Student: Here is the target, the probable septum site-determining protein MinC from Chloroflexota, possibly just one domain of it: MKPSEDGINIKGSREGLLITLGPGAWHNALGALETRLTATPEFFKGARVALLVGTRKLVEADVRAARDLLAHHDVVLWGISGDDEETRHVAAVLGLDAQLLPRDRAELRPRPVEPPIEPPTPIETAHTTGPLEPSAVDDPEAGLIARRTLRSGQQLRHPGSITIIGDVNPGAEIVAGGDIVVWGKLRGTVHAGAMGNETAVVCALDLAPTQLRIAQFIARSPEGRRRKPAPEVARVRAGKIVAESWEMK

And here is the starting minibinder: SEEEKRAFLREMREVVLENFPDASEDFIAEFMHFVNFFYEQLGRSGEERQRRMVAFMVRFSRALLESGGESPAAIFERLGPDEDLLAAYRRSR

The two are predicted to dock like this:
């Protein structure tokens, strides 16, 4: 059953995942969402999610149902937004952000190396959630480029591939449906191919992750010591994750 | 701004020199040309084109780190940039 047939669109952002629900009755939309959560639990577990609910008029029970569903899958609902003012009011009463719209662009914009103290201008590589045409919604090769260092407690999730220009410190987490490429030191936790893509890779200029997963495969830190920093690529070969060094030829 | 671009280019040059110790001067020059090229192209592109370019840049970044020193220009061409991007690249040479 193809994801695009349920009308759900998933977009990465600085705040986590933005999930646009397909048209139709609320109970059907939640059922489709639950199917997605169950099909790829490793992609969603631990995520922060905002729901874009369209023109629906939701009452408090509806919003609680969505929050409870997500919580059952270890997903934190932080926002609900849509076109109906009463729906946004109900979300706000329940402590959810009702004003966060995915329209704020996270432009890919070069920045000074440090410090990310202030310009929280997110690099936006995710799809806009509002389709302009009735055609197919998403480019499956969409990706995210983020120019920043991820610090402990920060996480980044995207259904496509993620490139970081910066470091990924211990305690930071990256989860990608596609590849993960780090132009810097990768010391955190990463999961490439989180929706089951075994051909995904993890690349870094210094590959020293706390934990590395590709699809269903997992490796602990692949190397305790490195004689000389060199780029490495981790991939699945013969049912296990192996790391290969970049060398000039 | 030009100042922001220069700072970014300097950062990327330092990253490459520190982490690709065996890279030739030609490799570094080509790499820096592409960093500048992509920076300029993103600044000139609308949202849809930026999205496609970012997807291509992610593939390009992967290929650079996988290739064992294949020239950046060769990587760019074999990845199959779209017609607009290829035309822009040819003008930048």
């Amino acid at each position: 059953m193809k994801p695009s047939e349920d009308g759900i669109n998933i977009k990465g952002s600085r705040e986590g995942l933005l999930i646009t629900l397909g048209p139709g009755a609320w109970h059907n939309a939640l059922g489709a969402l639950e199917t997605r959560l169950t099909a790829t639990p490793e992609f969603f577990k631990g995520a922060r999610v905002a729901l874009l609910v369209g023109t629906r008029k939701l009452v408090e029970a509806d919003v609680r149902a969505a929050r409870d569903l997500l919580a059952h899958h270890d997903v934190v609902l932080w926002g609900i937004s849509g076109d109906d003012e009463e729906t946004r009011h109900v979300a706000a009463v329940l402590g959810l952000d009702a004003q966060l719209l995915p329209r704020d662009r996270a432009e890919l914009r070069p920045r000074p190396v440090e410090p990310p103290i202030e310009p929280p201008t997110p690099i936006e590589t995710a799809h806009t959630t509002g389709p302009l045409e009735p055609s197919a919604v998403d480019d499956p090769e969409a990706g995210l480029i983020a120019r920043r260092t991820l610090r402990s407690g920060q996480q980044l999730r995207h259904p496509g591939s993620i490139t970081i220009i910066g470091d990924v410190n211990p305690g930071a987490e990256i989860v990608a449906g596609g590849d993960i490429v780090v132009w810097g030191k990768l010391r955190g936790t990463v999961h490439a191919g989180a929706m089951g893509n075994e051909t995904a890779v993890v690349c870094a200029l210094d590959l020293a992750p706390t934990q590395l997963r590709i699809a269903q495969f997992i490796a602990r830190s692949p190397e305790g010591r490195r004689r000389k920093p060199a780029p490495e690529v981790a991939r699945v070969r013969a049912g296990k994750i192996v790391a290969e060094s970049w060398e000039m030829k | 701004s030009e100042e922001e671009k220069r700072a970014f280019l300097r950062e990327m040059r330092e990253v490459v020199l520190e982490n690709f110790p065996d890279a030739s001067e030609d490799f570094i020059a080509e790499f820096m040309h592409f960093v500048n090229f992509f920076y300029e192209q993103l600044g000139r592109s609308g949202e849809e084109r930026q999205r496609r370019m970012v997807a291509f840049m992610v593939r390009f970044s992967r290929a650079l780190l996988e290739s064992g020193g294949e020239s950046p220009a060769a990587i760019f061409e074999r990845l199959g940039p779209d017609e607009d991007l290829l035309a822009a690249y040819r003008r930048s040479r």

Where do they meet?

Tutor: Nothing here is measured in a lab: structures and outcomes alike are computed. Residues we name above 100 are the target's, and the rest are the binder's. The binder's three helices cover a site made mostly of strands. Met12, Phe31, Ser61, Leu64 and Leu65 surround Trp183, while Val54 and Met57 rest on Ile145. Arg62 and Glu66 form salt bridges with Asp179 and Arg235, respectively. Each round is compared with the parent, the best design so far.

Student: What does Glu66Gln do? This helix 3 glutamate lies against Val233 as well as pairing with Arg235.

Tutor: The variant is predicted to bind more weakly, and its placement becomes uncertain. Glutamine is similar in size but neutral, so the lost charge pairing probably matters.

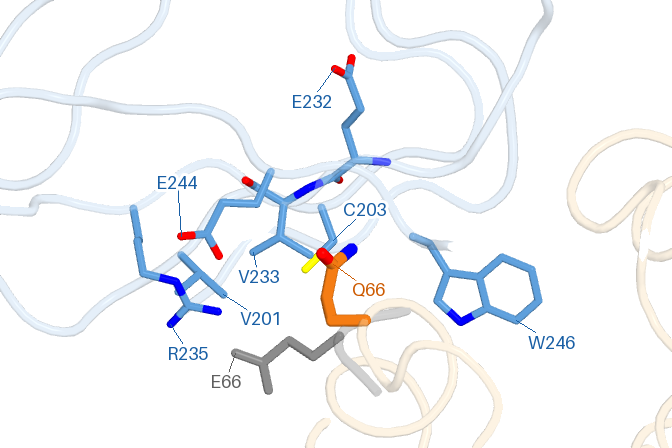
Glu66Gln overlaid on the parent's pose near Val233 and Arg235, with the old side chain gray, the new one orange and target residues blue. These views use one predicted model apiece and draw its polar contacts as dashes; only those that persist from model to model count as bonds in the text.

Student: And Leu65Phe next door, where leucine touches Trp183, Cys203 and Pro231?

Tutor: It comes out ahead in the prediction and becomes the parent. The binder shifts, and the ring keeps those partners while adding Val181, Ala204, Leu205, Val233 and Trp246. It seems to fill this hydrophobic pocket more completely, outweighing contacts lost elsewhere.

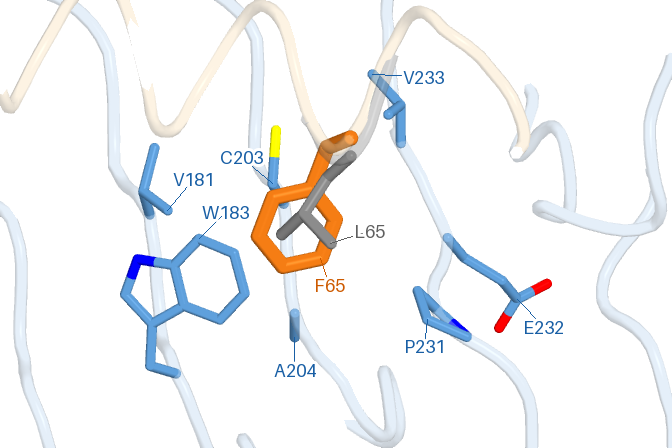
Leu65Phe among Val181, Trp183, Cys203 and Pro231.

Student: What about Phe65Pro, in that same pocket?

Tutor: That is computed to be strongly unfavorable, with no reliable pose. Proline removes the ring and cannot donate a backbone hydrogen bond, so it likely both empties the pocket and distorts helix 3.

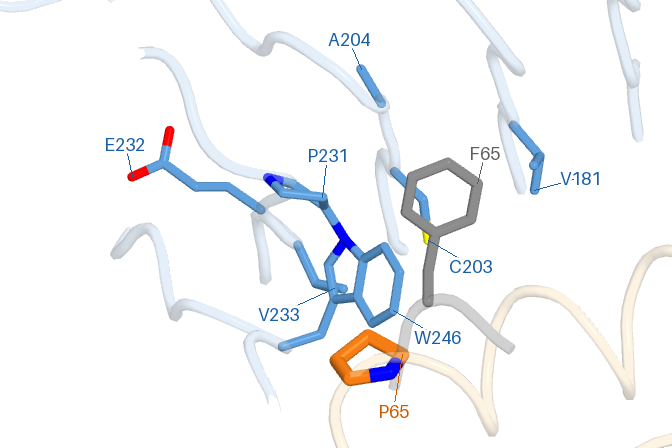
Phe65Pro near Cys203, Pro231 and Trp246.

Student: How does Glu66Asp fare? In this parent, Glu66 pairs with Arg235 and its backbone hydrogen-bonds to Lys249.

Tutor: It falls behind in the prediction. The salt bridge survives, but the binder moves and the Lys249 bond disappears. Charge alone seems insufficient: glutamate's reach, or its greater preference for helices, may count too.

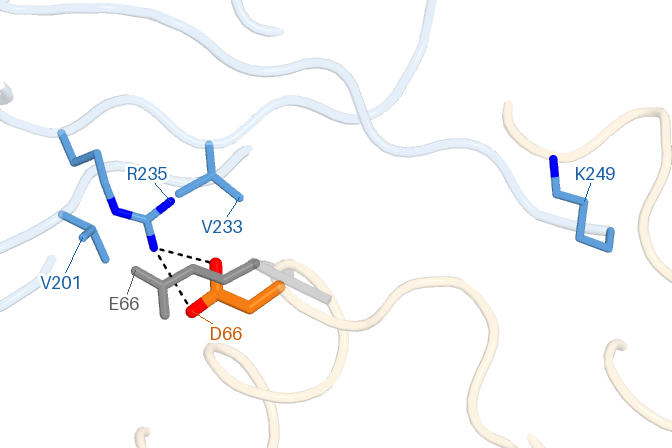
Glu66Asp beside Arg235 and Lys249.

Student: Take Glu4Trp + Asn19Phe + Phe31Asn. In helix 1, Glu4 has no consistent partner and Asn19 meets Lys185 and Leu205. Phe31, in helix 2, leans on Trp183.

Tutor: Together they are predicted to diminish binding sharply, leaving no dependable pose. Losing the aromatic neighbor of Trp183 is a plausible cause, but the substitutions cannot be separated.

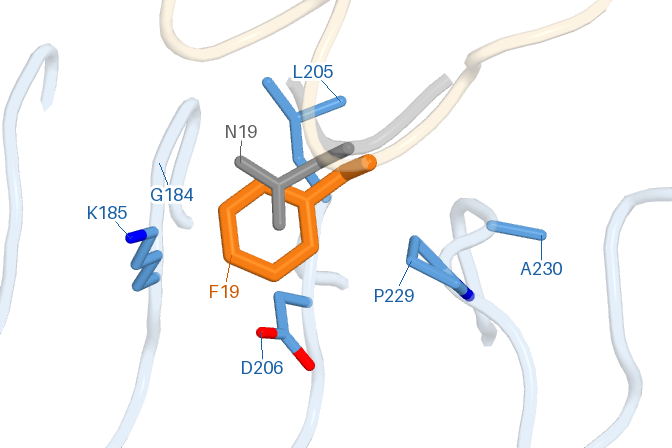
Asn19Phe overlaid on the parent's pose near Lys185 and Leu205.

Student: And Phe31Tyr + Ala55Gln + Phe65Asn? Both phenylalanines touch Trp183, while Ala55, in helix 3, makes no lasting contact.

Tutor: This set comes out far behind in the prediction, with no settled placement. A small polar asparagine should suit the hydrophobic pocket poorly, though the other changes may contribute.

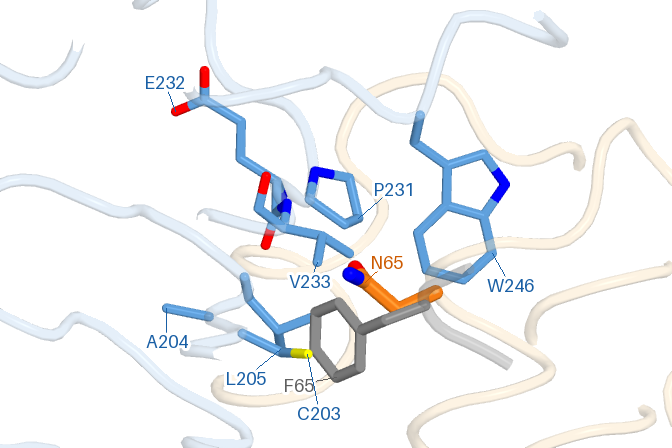
Phe65Asn overlaid on the parent's pose near Cys203, Pro231 and Trp246.

Student: Val15, in helix 1, only grazes Trp183, Gly184 and Leu205. What happens with Val15Trp?

Tutor: It is predicted to bind much more weakly, and cannot be placed reliably. The broad, rigid ring may be too bulky for that gap.

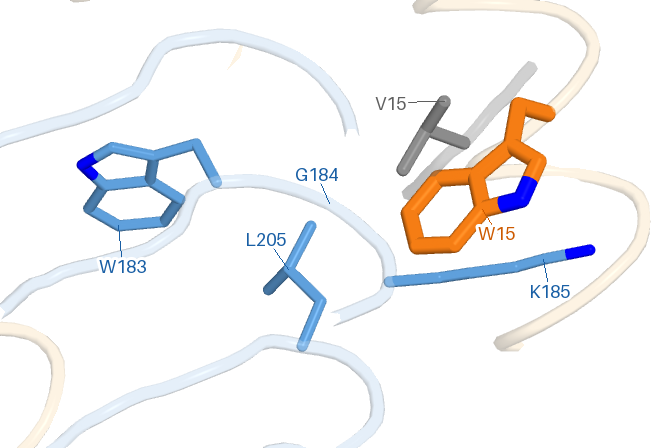
Val15Trp overlaid on the parent's pose near Trp183, Gly184 and Leu205.

Student: And Val15Lys, facing the same residues?

Tutor: That is predicted to boost binding greatly, and it becomes the parent. In a shifted pose, lysine lies along Trp183 and Leu205 and hydrogen-bonds to the Trp183 backbone. Phe20 also reaches Trp183. A slender, flexible chain with a polar tip apparently fits where tryptophan does not.

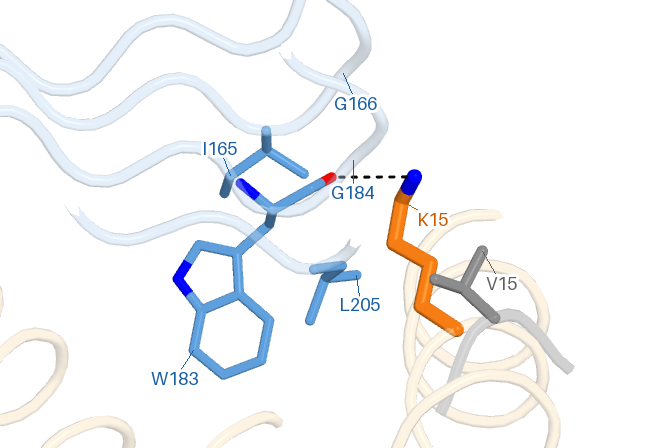
Val15Lys near Trp183, Gly184 and Leu205, with the old binder overlaid on the new pose.

Student: What of Ala55Gly, where alanine just brushes Ala142?

Tutor: The prediction is essentially unchanged, so the parent stays. Glycine skims Ala142 and Gly143, and nearby contacts rearrange. The methyl group seems to contribute little.

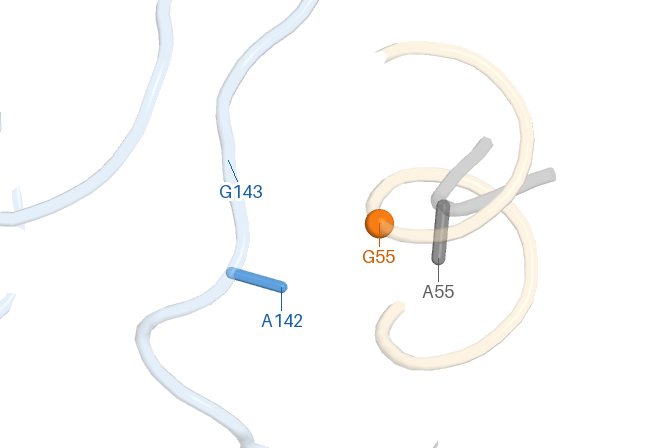
Ala55Gly beside Ala142 and Gly143.

Student: Suppose it comes as Gln50Glu + Ala55Gly + Val58Thr, all in helix 3. Gln50 lightly touches Pro120 and Pro122, Ala55 brushes Ala142, and Val58 sits on Ile145.

Tutor: The combination is computed to be favorable, and all three carry forward. The pose adjusts, with Thr58 resting on Ser161 and hydrogen-bonding to Thr163. Glu50 has no stable partner, and Gly55 grazes Glu141. A hydroxyl suits that polar patch, making threonine a tempting explanation, but no variant isolates it.

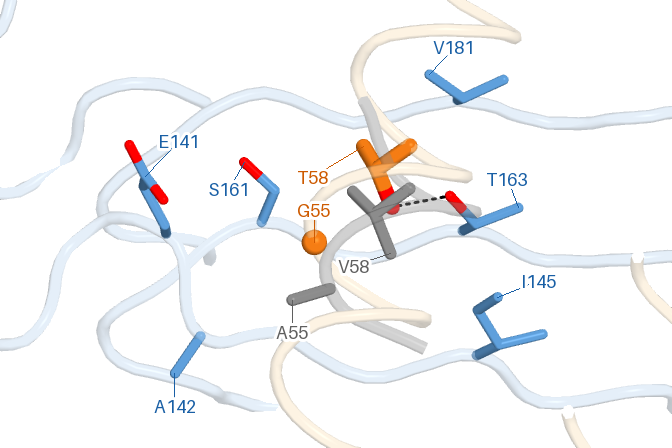
Val58Thr and Ala55Gly near Glu141, Ile145, Ser161 and Thr163.

Student: Ser67, in the loop after helix 3, hardly reaches Trp246. What does Ser67Asp do?

Tutor: It comes out level in the prediction and is not kept. Aspartate gains a salt bridge with Lys249, but at the target chain's end, water and flexibility may cancel the benefit.

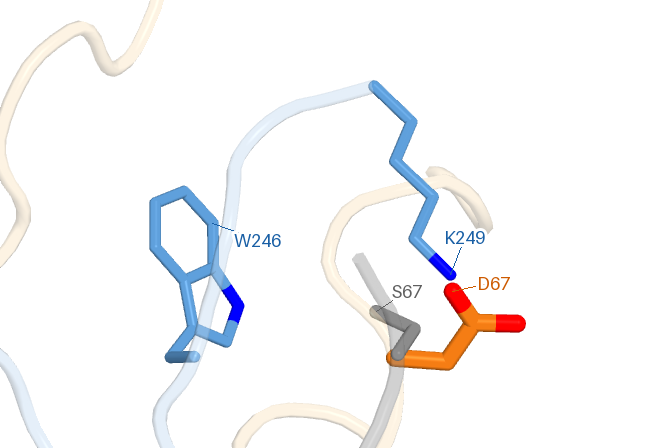
Ser67Asp beside Trp246 and Lys249.

Student: And Val54Thr, where valine lies on Gly143, Leu144 and Ile145?

Tutor: Predicted binding is about the same, so valine stays. The similarly shaped threonine touches Ala106 and Ile145 and hydrogen-bonds to the Gly143 backbone, perhaps an even trade of packing for polar contact.

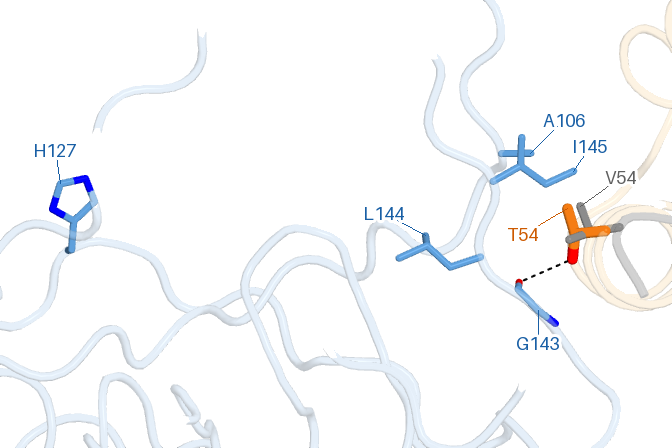
Val54Thr near Ala106, Gly143 and Ile145.

Student: Consider Ala23Leu + Glu50Lys + Arg62Met. Ala23, in a loop, skims Trp246 and Met248, and Glu50 has no regular partner. Arg62 pairs with Asp179, rests on Val201 and bonds to the Thr199 backbone, though it sits near the positive Arg235.

Tutor: This variant is predicted to bind far more weakly, without a trustworthy pose. Methionine cannot replace arginine's salt bridge or hydrogen bond, which may explain it, but the charge reversal at 50 and the larger leucine remain suspects.

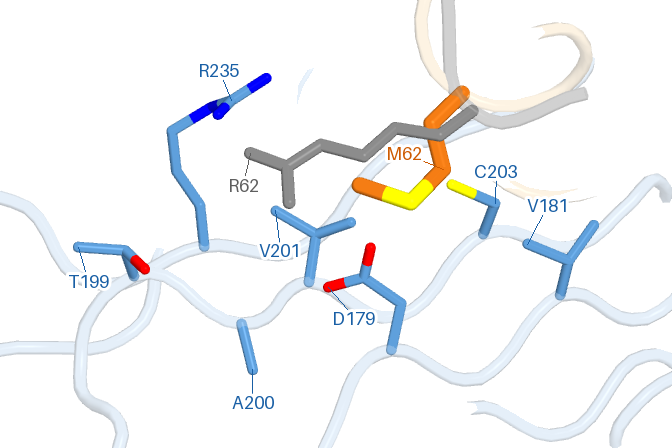
Arg62Met overlaid on the parent's pose near Asp179, Thr199, Val201 and Arg235.

Student: What about Glu4Tyr + Arg51Asn + Gly68Gln? Glu4 grazes Arg147, Arg51 in helix 3 grazes Asp139 and Glu141, and the loop residue Gly68 bonds to Lys249, backbone to backbone.

Tutor: They are computed to be unfavorable together. Tyr4 and Asn51 find no steady partners, and Gln68 only brushes Glu247. The Lys249 bond goes, as does Lys15's bond to Trp183. Glycine's flexibility or arginine's attraction to the acidic loop could matter, but neither is isolated.

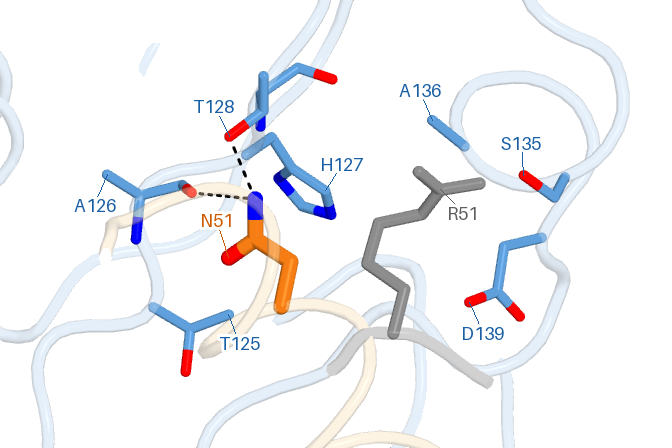
Arg51Asn near His127, Ser135 and Asp139.

Student: And Glu66His? Here the glutamate touches Val233 and pairs with Arg235.

Tutor: It is predicted to diminish binding greatly. Histidine touches Leu132 and hydrogen-bonds to Arg235, but the salt bridge is gone. The binder shifts, breaking the bond from Lys15 to Trp183 and the pairing of Glu11 with Arg147. Alongside glutamine and aspartate, this suggests the position needs both negative charge and reach.

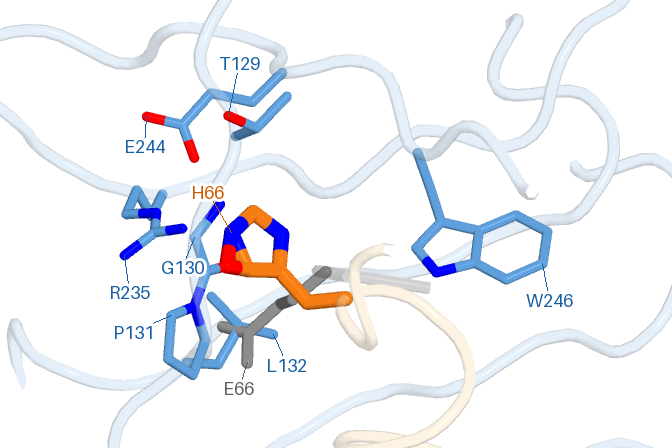
Glu66His near Leu132 and Arg235.

Student: How about Ala7Val + Glu11Ile + Met57Ile? In helix 1, Ala7 brushes Arg147 and Glu11 pairs with it. Met57, in helix 3, lies on Ile145.

Tutor: The set is computed to be neutral and is not kept. Ile57 still meets Ile145, while Val7 and Ile11 only graze Arg147. That salt bridge appears dispensable, unless the other changes compensate.

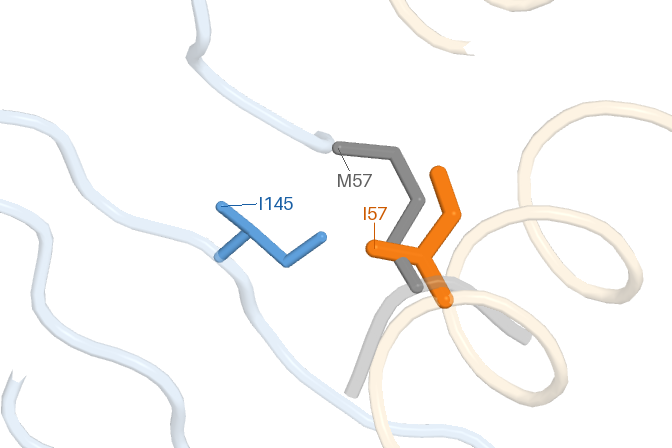
Met57Ile beside Ile145.

Student: Which design is best overall?

Tutor: The one carrying Val15Lys + Gln50Glu + Ala55Gly + Val58Thr + Leu65Phe. It is predicted to bind much more tightly than the start, with a confidently modelled interface: SEEEKRAFLREMREKVLENFPDASEDFIAEFMHFVNFFYEQLGRSGEERERRMVGFMTRFSRALFESGGESPAAIFERLGPDEDLLAAYRRSR

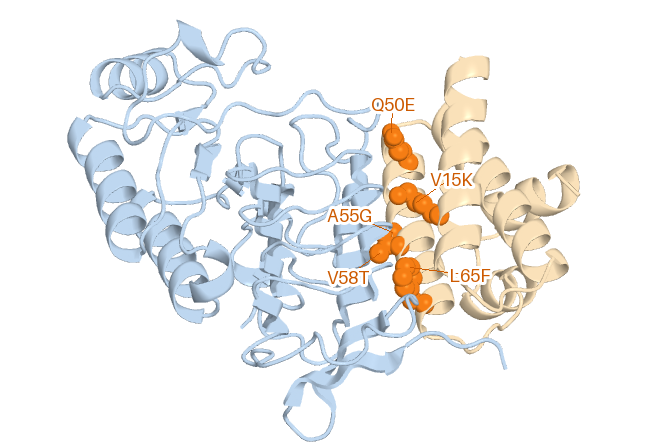
The final complex, with the target pale blue, the binder pale orange and side chains that differ from the start as orange spheres.

Student: So what does this target want from a binder?

Tutor: The predictions favor a hydrophobic cluster around Trp183, including Met12, Phe20, Phe31 and Leu64, with an aromatic ring at 65 filling the pocket by Cys203 and Pro231. They favor slender lysine at 15, reaching the Trp183 backbone, and glutamate at 66, facing Arg235. Evidence for Thr58 near Thr163, Arg62 near Asp179 and Gly68 near Lys249 is less direct, because those positions change only in combinations.

Positions 54, 55 and 67 tolerate the modest changes tried, and an extra polar contact at the edge need not help. The predictions argue against tryptophan at 15, proline and probably small polar residues at 65, and a shorter or uncharged side chain at 66.